# Mutating a nanobody against a ParB/Sulfiredoxin domain-containing protein

The target was a ParB/Sulfiredoxin domain-containing protein from Actinomycetota, possibly a single domain of it.

Target sequence: MKVRWAKDPQPHDYPAAASYLALLGSGVDAERLVGVLARAPIVFHPAKDLLRASRLGLLPATDPYVAKDLKRIRKGKELSPVLLLRGNLLGVSLQILDGYHRVCASYHLSDDTPVSAQIVSLDDDPAPEPHS

Starting nanobody, numbered sequentially rather than by an antibody scheme: EVQLLESGGGEVQPGGSLRLSCAASGFALSSSWTSWYRQAPGKQREWVSTIGPSGVTLYAESVKGRFTISRDNAKNTLYLQMSSLRAEDTAVYYCAKEEITAGPYGYYPGDDYWGQGTLVTVKP

Modelled complex:
Amino acid sequence: MKVRWAKDPQPHDYPAAASYLALLGSGVDAERLVGVLARAPIVFHPAKDLLRASRLGLLPATDPYVAKDLKRIRKGKELSPVLLLRGNLLGVSLQILDGYHRVCASYHLSDDTPVSAQIVSLDDDPAPEPHS
Amino acid sequence: EVQLLESGGGEVQPGGSLRLSCAASGFALSSSWTSWYRQAPGKQREWVSTIGPSGVTLYAESVKGRFTISRDNAKNTLYLQMSSLRAEDTAVYYCAKEEITAGPYGYYPGDDYWGQGTLVTVKP
Repeated sequence: MKVRWAKDPQPHDYPAAASYLALLGSGVDAERLVGVLARAPIVFHPAKDLLRASRLGLLPATDPYVAKDLKRIRKGKELSPVLLLRGNLLGVSLQILDGYHRVCASYHLSDDTPVSAQIVSLDDDPAPEPHS
Repeated sequence: EVQLLESGGGEVQPGGSLRLSCAASGFALSSSWTSWYRQAPGKQREWVSTIGPSGVTLYAESVKGRFTISRDNAKNTLYLQMSSLRAEDTAVYYCAKEEITAGPYGYYPGDDYWGQGTLVTVKP
């Protein structure tokens, strides 16, 4: 009845996060941010807080990807940590770079289910300077 | 046609080193996410390491500090340098081109392309 969280991501989690990050703009060094993210410590946040901070809706338990994660949880299988980009107070919400359906599956167990995550901020990855 | 051909496996003593190679064709390593996986007898395939298009490297915790992923873009060849080998590293090692597919909630796994594998045996 509780989620077991893996220590390592699934192999495609970081490339998926990089693909999402690349959409945010030409100034975002997606691969460098993914490198920072992969070395970030694991933190835990309630599923409800992640959905609220990201302004994403709760997908139903019948969603095929949510249902797959719920089945893994019921079988005692591990889920990989979710990957996050911190938002800002100027209107950019938390970004769930990978793991939205894992957050939703966790919420369906309980809205305060702790979700294992790695999080990065844009300022953890200073852009290359035009001068040295 | 995407193809991946692994080589360099063999028997090695504990603490030893090996370098695996994966010759890629049908795509450029410099524009892809590519990985090494391994499968020990009776176990599920597990991720080992990944390299991104611009060279970012990622490692499973069990191999950090012992394994190094790299590539030669001119030869279109992926490498895994393994050192400080242990009995638990015994497995068939595969290279893979990671595929991701856009979906309604972001990006998801696609149908990855795989090599045939190369056996690494670390003697007891």

All structures and binding outcomes here were predicted by computer, and none was measured.

## 1. Position 54

Changing S to V at position 54, in the binder's CDR2, came out ahead of the starting design in the prediction. Valine gave up serine's side-chain hydrogen bond to target E31, kept the backbone bond and reached target V28. Binder G55 also gained a backbone bond to E31, while binder P53 drew away. The added nonpolar contact plausibly helped, and this variant became the reference for further mutation.

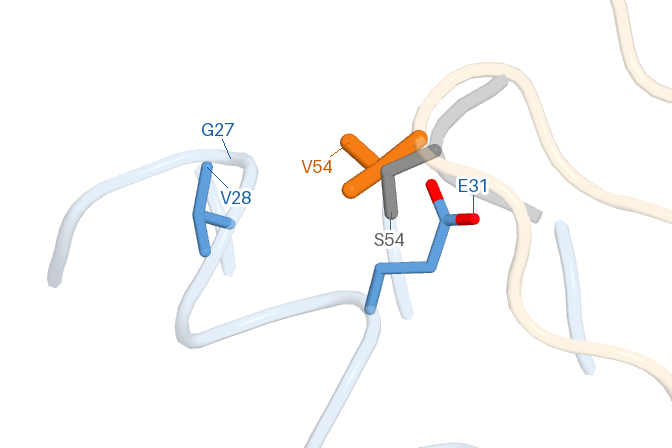
S to V at position 54, with the old side chain gray, the new one orange and target G27, V28 and E31 blue. These views use one predicted model apiece and draw its polar contacts as dashes; the text goes by what most predictions agree on, which may be fewer bonds.

## 2. Position 107

Y to H at position 107, in CDR3, fell behind the reference. Tyrosine had rested against A16, S19 and Y20 on a target helix, whereas histidine met target H12 and A16 with the binder repositioned. The smaller, more polar ring probably covered this helix less well.

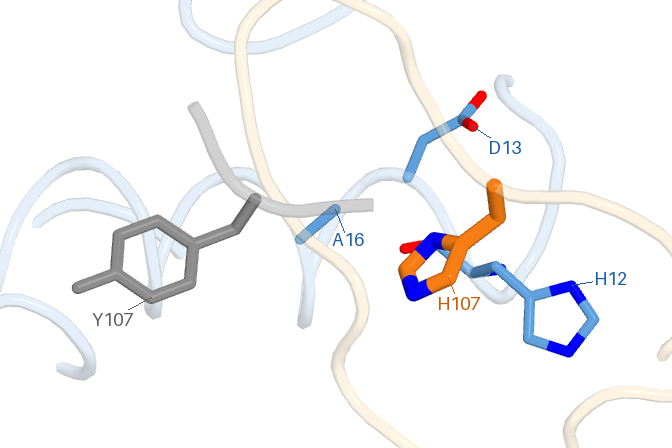
Y to H at position 107 near target H12, D13 and A16, with the old binder laid onto the new pose.

## 3. Position 98

With E to L at position 98, at the base of CDR3, the variant came out ahead and became the reference. Glutamate had only grazed target P11 and H12, while leucine settled against both. A nonpolar side chain likely suited these rings better than a carboxylate, which is costly to remove from water.

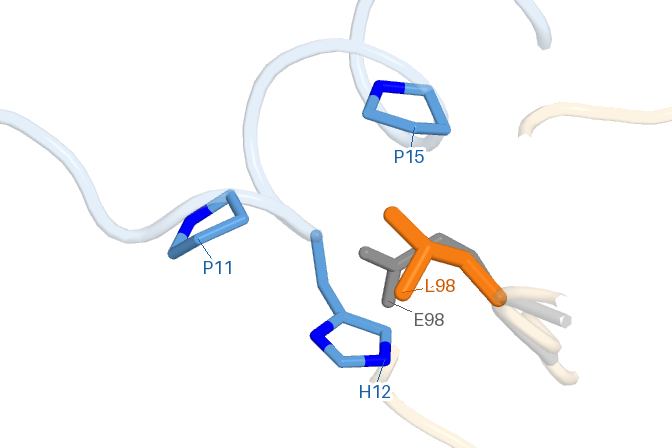
E to L at position 98, with target P11, H12 and P15.

## 4. Position 33

The prediction put W to M at position 33, in CDR1, far behind. Tryptophan had spanned target P15, A18 and E31, bridging two helices. The variant could not be placed reliably on the target, suggesting that a slender, flexible methionine could not replace the broad indole ring.

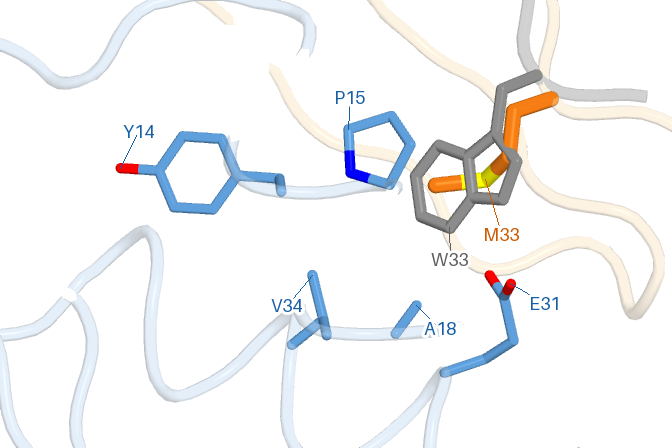
W to M at position 33, with target Y14, P15, A18, E31 and V34.

## 5. Positions 55 and 103

G to S at position 55 in CDR2 and G to I at position 103 in CDR3 together came out ahead, and both were kept. Serine preserved the backbone hydrogen bond to target E31. Isoleucine lay against target Y65 and H101, where glycine had made no lasting contact. Binder P104 traded its contact with Y65 for a backbone bond to H101, which binder Y108 no longer touched. The new hydrophobic contacts offered a plausible explanation, but neither mutation was tested alone.

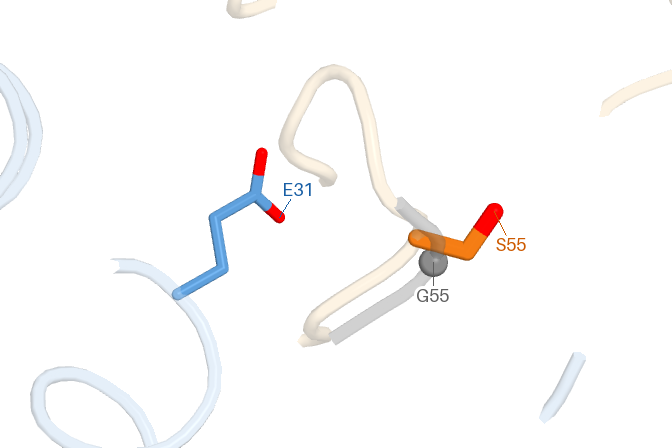
G to S at position 55, with target E31.

## 6. Positions 52 and 107

Pairing G to Q at position 52 in CDR2 with Y to S at position 107 left the variant far behind, with no dependable binding arrangement. Glycine had only skimmed target E31, and tyrosine had covered target A16 and S19. Crowding by glutamine, loss of the aromatic ring or both could have been responsible.

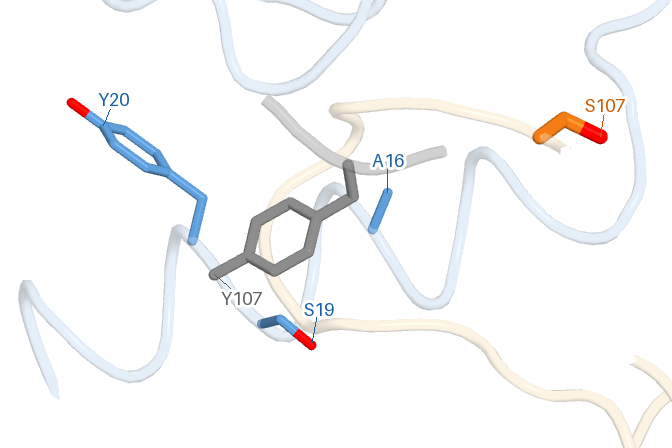
Y to S at position 107 near target A16, S19 and Y20, with the variant laid onto the earlier design's pose.

## 7. Position 107

Y to D at position 107 finished far behind in the prediction. Aspartate left target A16 and S19 for target Y65 as the binder moved. Binder L98 lost target P11, and binder I103 lost target Y65 and H101. A short, charged side chain seemed unable to hold CDR3 in place.

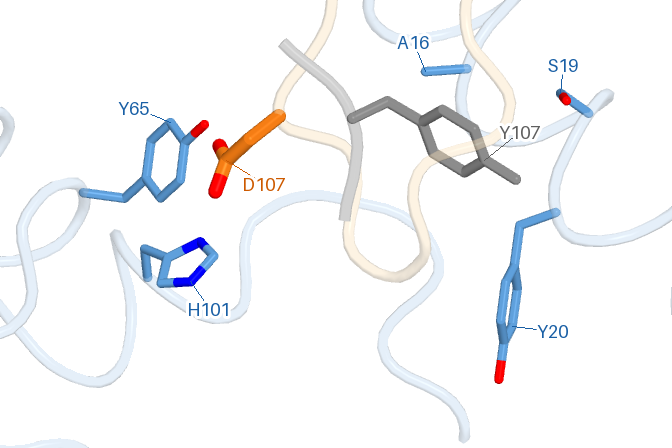
Y to D at position 107, with target A16, S19, Y20, Y65 and H101.

## 8. Position 105

In CDR3, Y to F at position 105 came out about level, so the reference stood. Phenylalanine touched target L59 and Y100 as tyrosine had, suggesting that the hydroxyl contributed little.

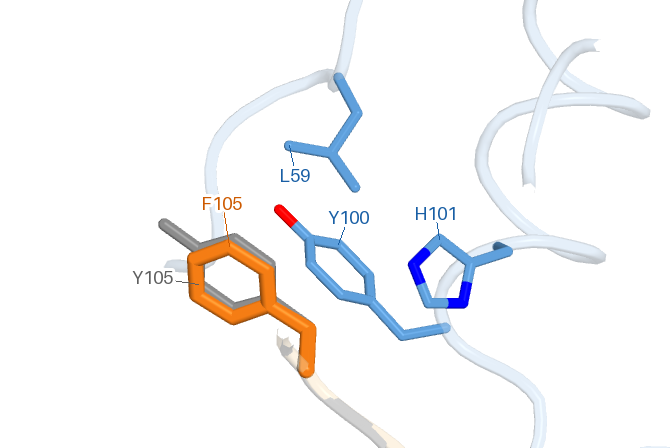
Y to F at position 105, with target L59, Y100 and H101.

## 9. Position 105

The variant carrying Y to R at position 105 came out behind. Arginine retained target Y100 but lost target L59. Elsewhere, binder Y108 gained a hydrogen bond to target D69, and binder W33 lost target A18. Taken with the phenylalanine result, this pointed to a preference for an aromatic ring.

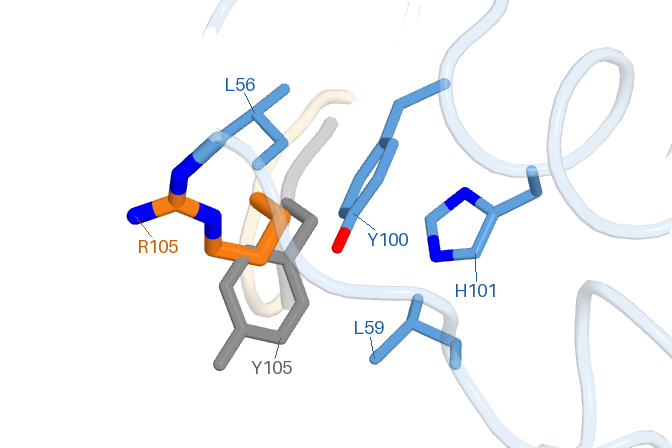
Y to R at position 105, with target L56, L59, Y100 and H101.

## 10. Position 50

T to R at position 50, in CDR2, landed far behind the reference. Threonine had scarcely reached target P11, whereas arginine contacted target P11 and Y14 and hydrogen-bonded to the P11 backbone. However, binder W33 lost target A18 and E31, and binder V54 lost its backbone bond to E31. The long side chain apparently made its contacts at its neighbors' expense.

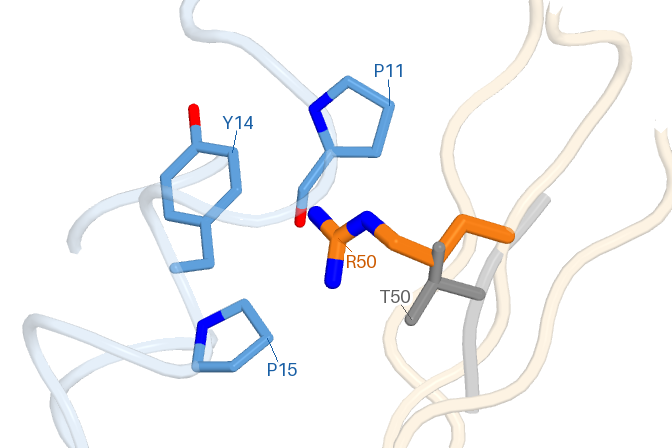
T to R at position 50, with target P11, Y14 and P15.

## 11. Positions 58 and 103

Combining L to R at position 58 in CDR2 with I to N at position 103 put the variant behind. Arginine kept leucine's contact with target Y14, adding a salt bridge to target D8 and a hydrogen bond to the backbone of target A38. Asparagine replaced isoleucine's packing against target Y65 and H101 with a hydrogen bond to Y65. The binder moved, rearranging the contacts of its W33 and breaking the bond from its V54 to target E31. The new polar links apparently did not compensate, though the two mutations' effects could not be separated.

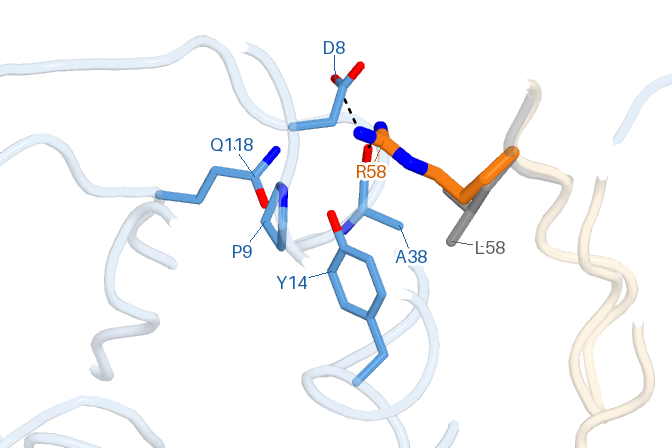
L to R at position 58 near target D8, Y14 and A38, with the old binder laid onto the new pose.

## 12. Positions 101, 102 and 108

Three CDR3 mutations, T to V at position 101, A to P at position 102 and Y to E at position 108, jointly came out ahead and entered the reference. Binder positions 101 and 102 had no consistent target partner before or after. Tyrosine had leaned on target Y65 and K68, while glutamate formed a salt bridge with K68. Binder L58 also gained target V34, and binder P104 regained target Y65. Charge pairing or a loop stiffened by proline may have helped, but no variant isolated either.

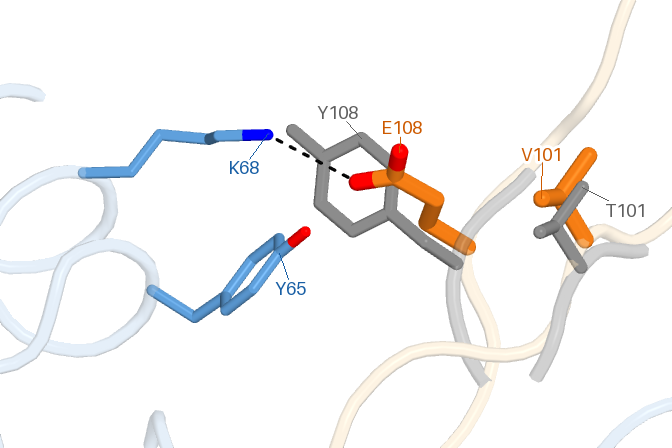
Y to E at position 108 and T to V at position 101, with target Y65 and K68.

## 13. Position 107

Y to L at position 107 ended behind in the prediction. Leucine kept target A16 but missed target S19, and binder V54 lost target V28. Hydrophobicity alone seemed insufficient without tyrosine's reach and flat ring.

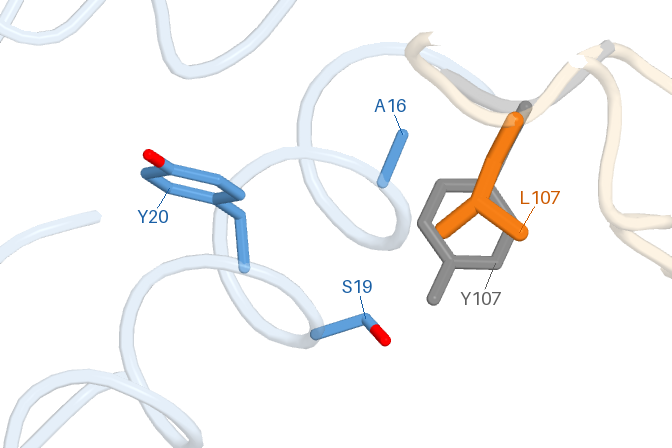
Y to L at position 107, with target A16, S19 and Y20.

## 14. Position 53

P to S at position 53, in CDR2, roughly tied with the reference and was not kept. Proline had only brushed target E31, while serine bonded to it through both backbone and side chain. Binder W33 gained target Y14, and binder L58 lost target V34. The extra hydrogen bonds brought no predicted benefit, perhaps because they merely replaced bonds to water.

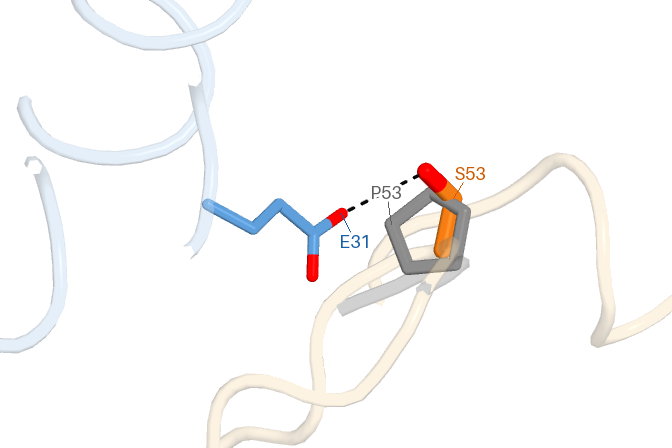
P to S at position 53, with target E31.

## 15. Position 56

Mutating V to R at position 56, in CDR2, sent the variant far behind. Arginine touched target E31 and R32 and formed a salt bridge with target E129. Yet valine's backbone hydrogen bond to E31 disappeared, along with those from binder V54 and S55. The bulky side chain probably pulled the loop out of its bonding geometry.

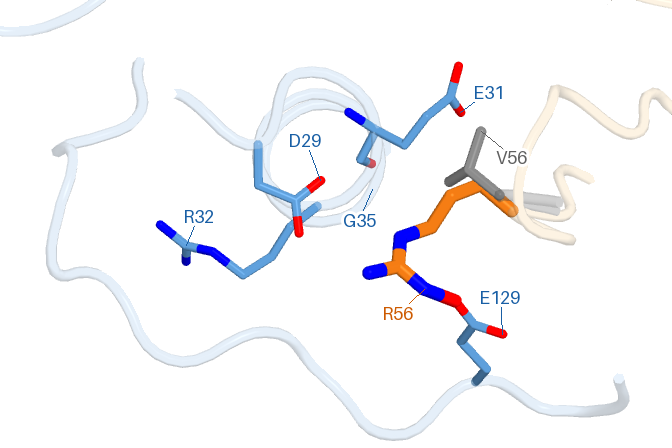
V to R at position 56, with target E31, R32 and E129.

## 16. Position 55

The prediction placed S to N at position 55 behind the reference. Serine's backbone bond to target E31 vanished, asparagine found no stable partner, and binder L58 lost target V34. Since glycine and serine had both supported the bond, this turn seemed to need a small residue.

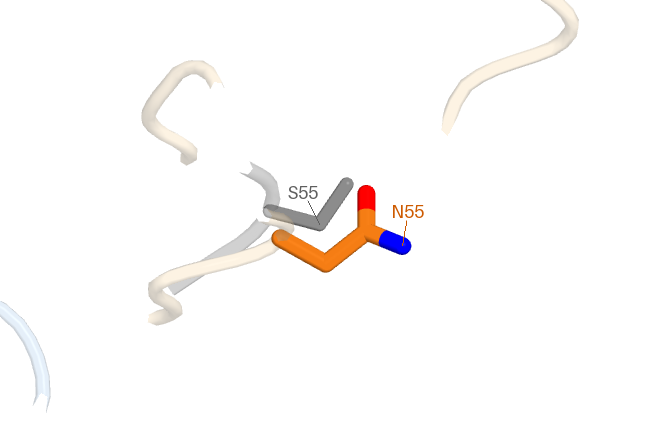
S to N at position 55, with the old binder laid onto the new pose and no target residue close enough to be drawn.

## 17. Positions 55, 104 and 109

S to N at position 55, together with P to L at position 104 and P to N at position 109 in CDR3, came out far behind. Binder N55 again lost target E31, and L104 gave up proline's contact with target Y65 and backbone bond to target H101. Binder N109 still touched target H12, although the nanobody sat differently. The larger setback than with N55 alone suggested that one or both prolines helped shape CDR3.

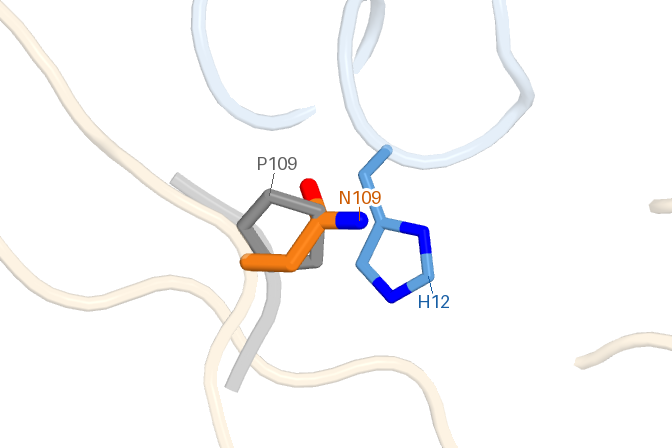
P to N at position 109, with target H12.

## The resulting design and the target's preferences

The best design was variant 12, which came out far ahead of the start and had a confidently predicted interface. It carried the new residues V54, S55, L98, V101, P102, I103 and E108.

Final sequence: EVQLLESGGGEVQPGGSLRLSCAASGFALSSSWTSWYRQAPGKQREWVSTIGPVSVTLYAESVKGRFTISRDNAKNTLYLQMSSLRAEDTAVYYCAKLEIVPIPYGYEPGDDYWGQGTLVTVKP

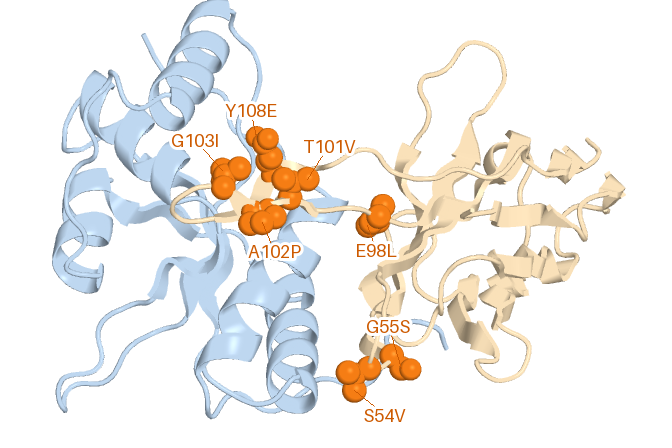
The whole final complex, with the target pale blue, the binder pale orange and side chains that differ from the start as orange spheres.

The predictions favored a largely nonpolar binding face with a few well-placed polar links. Binder W33 bridged two target helices, and leucine suited position 98 beside target P11 and H12. Compact residues at binder positions 54 to 56 let the backbone hydrogen-bond to target E31, with V54 also reaching target V28.

Further along CDR3, the predictions favored tyrosine at 107 against target A16 and S19, and either tyrosine or phenylalanine at 105 against target L59 and Y100. Binder I103 and P104 beside target Y65 and H101, and binder E108 opposite target K68, were supported only by combined mutations.

The predictions disfavored shrinking binder W33 or Y107, asparagine at 55, and arginine at 50, 56 or 105. New salt bridges and hydrogen bonds did not improve predicted binding when they came with a disrupted hold on target E31.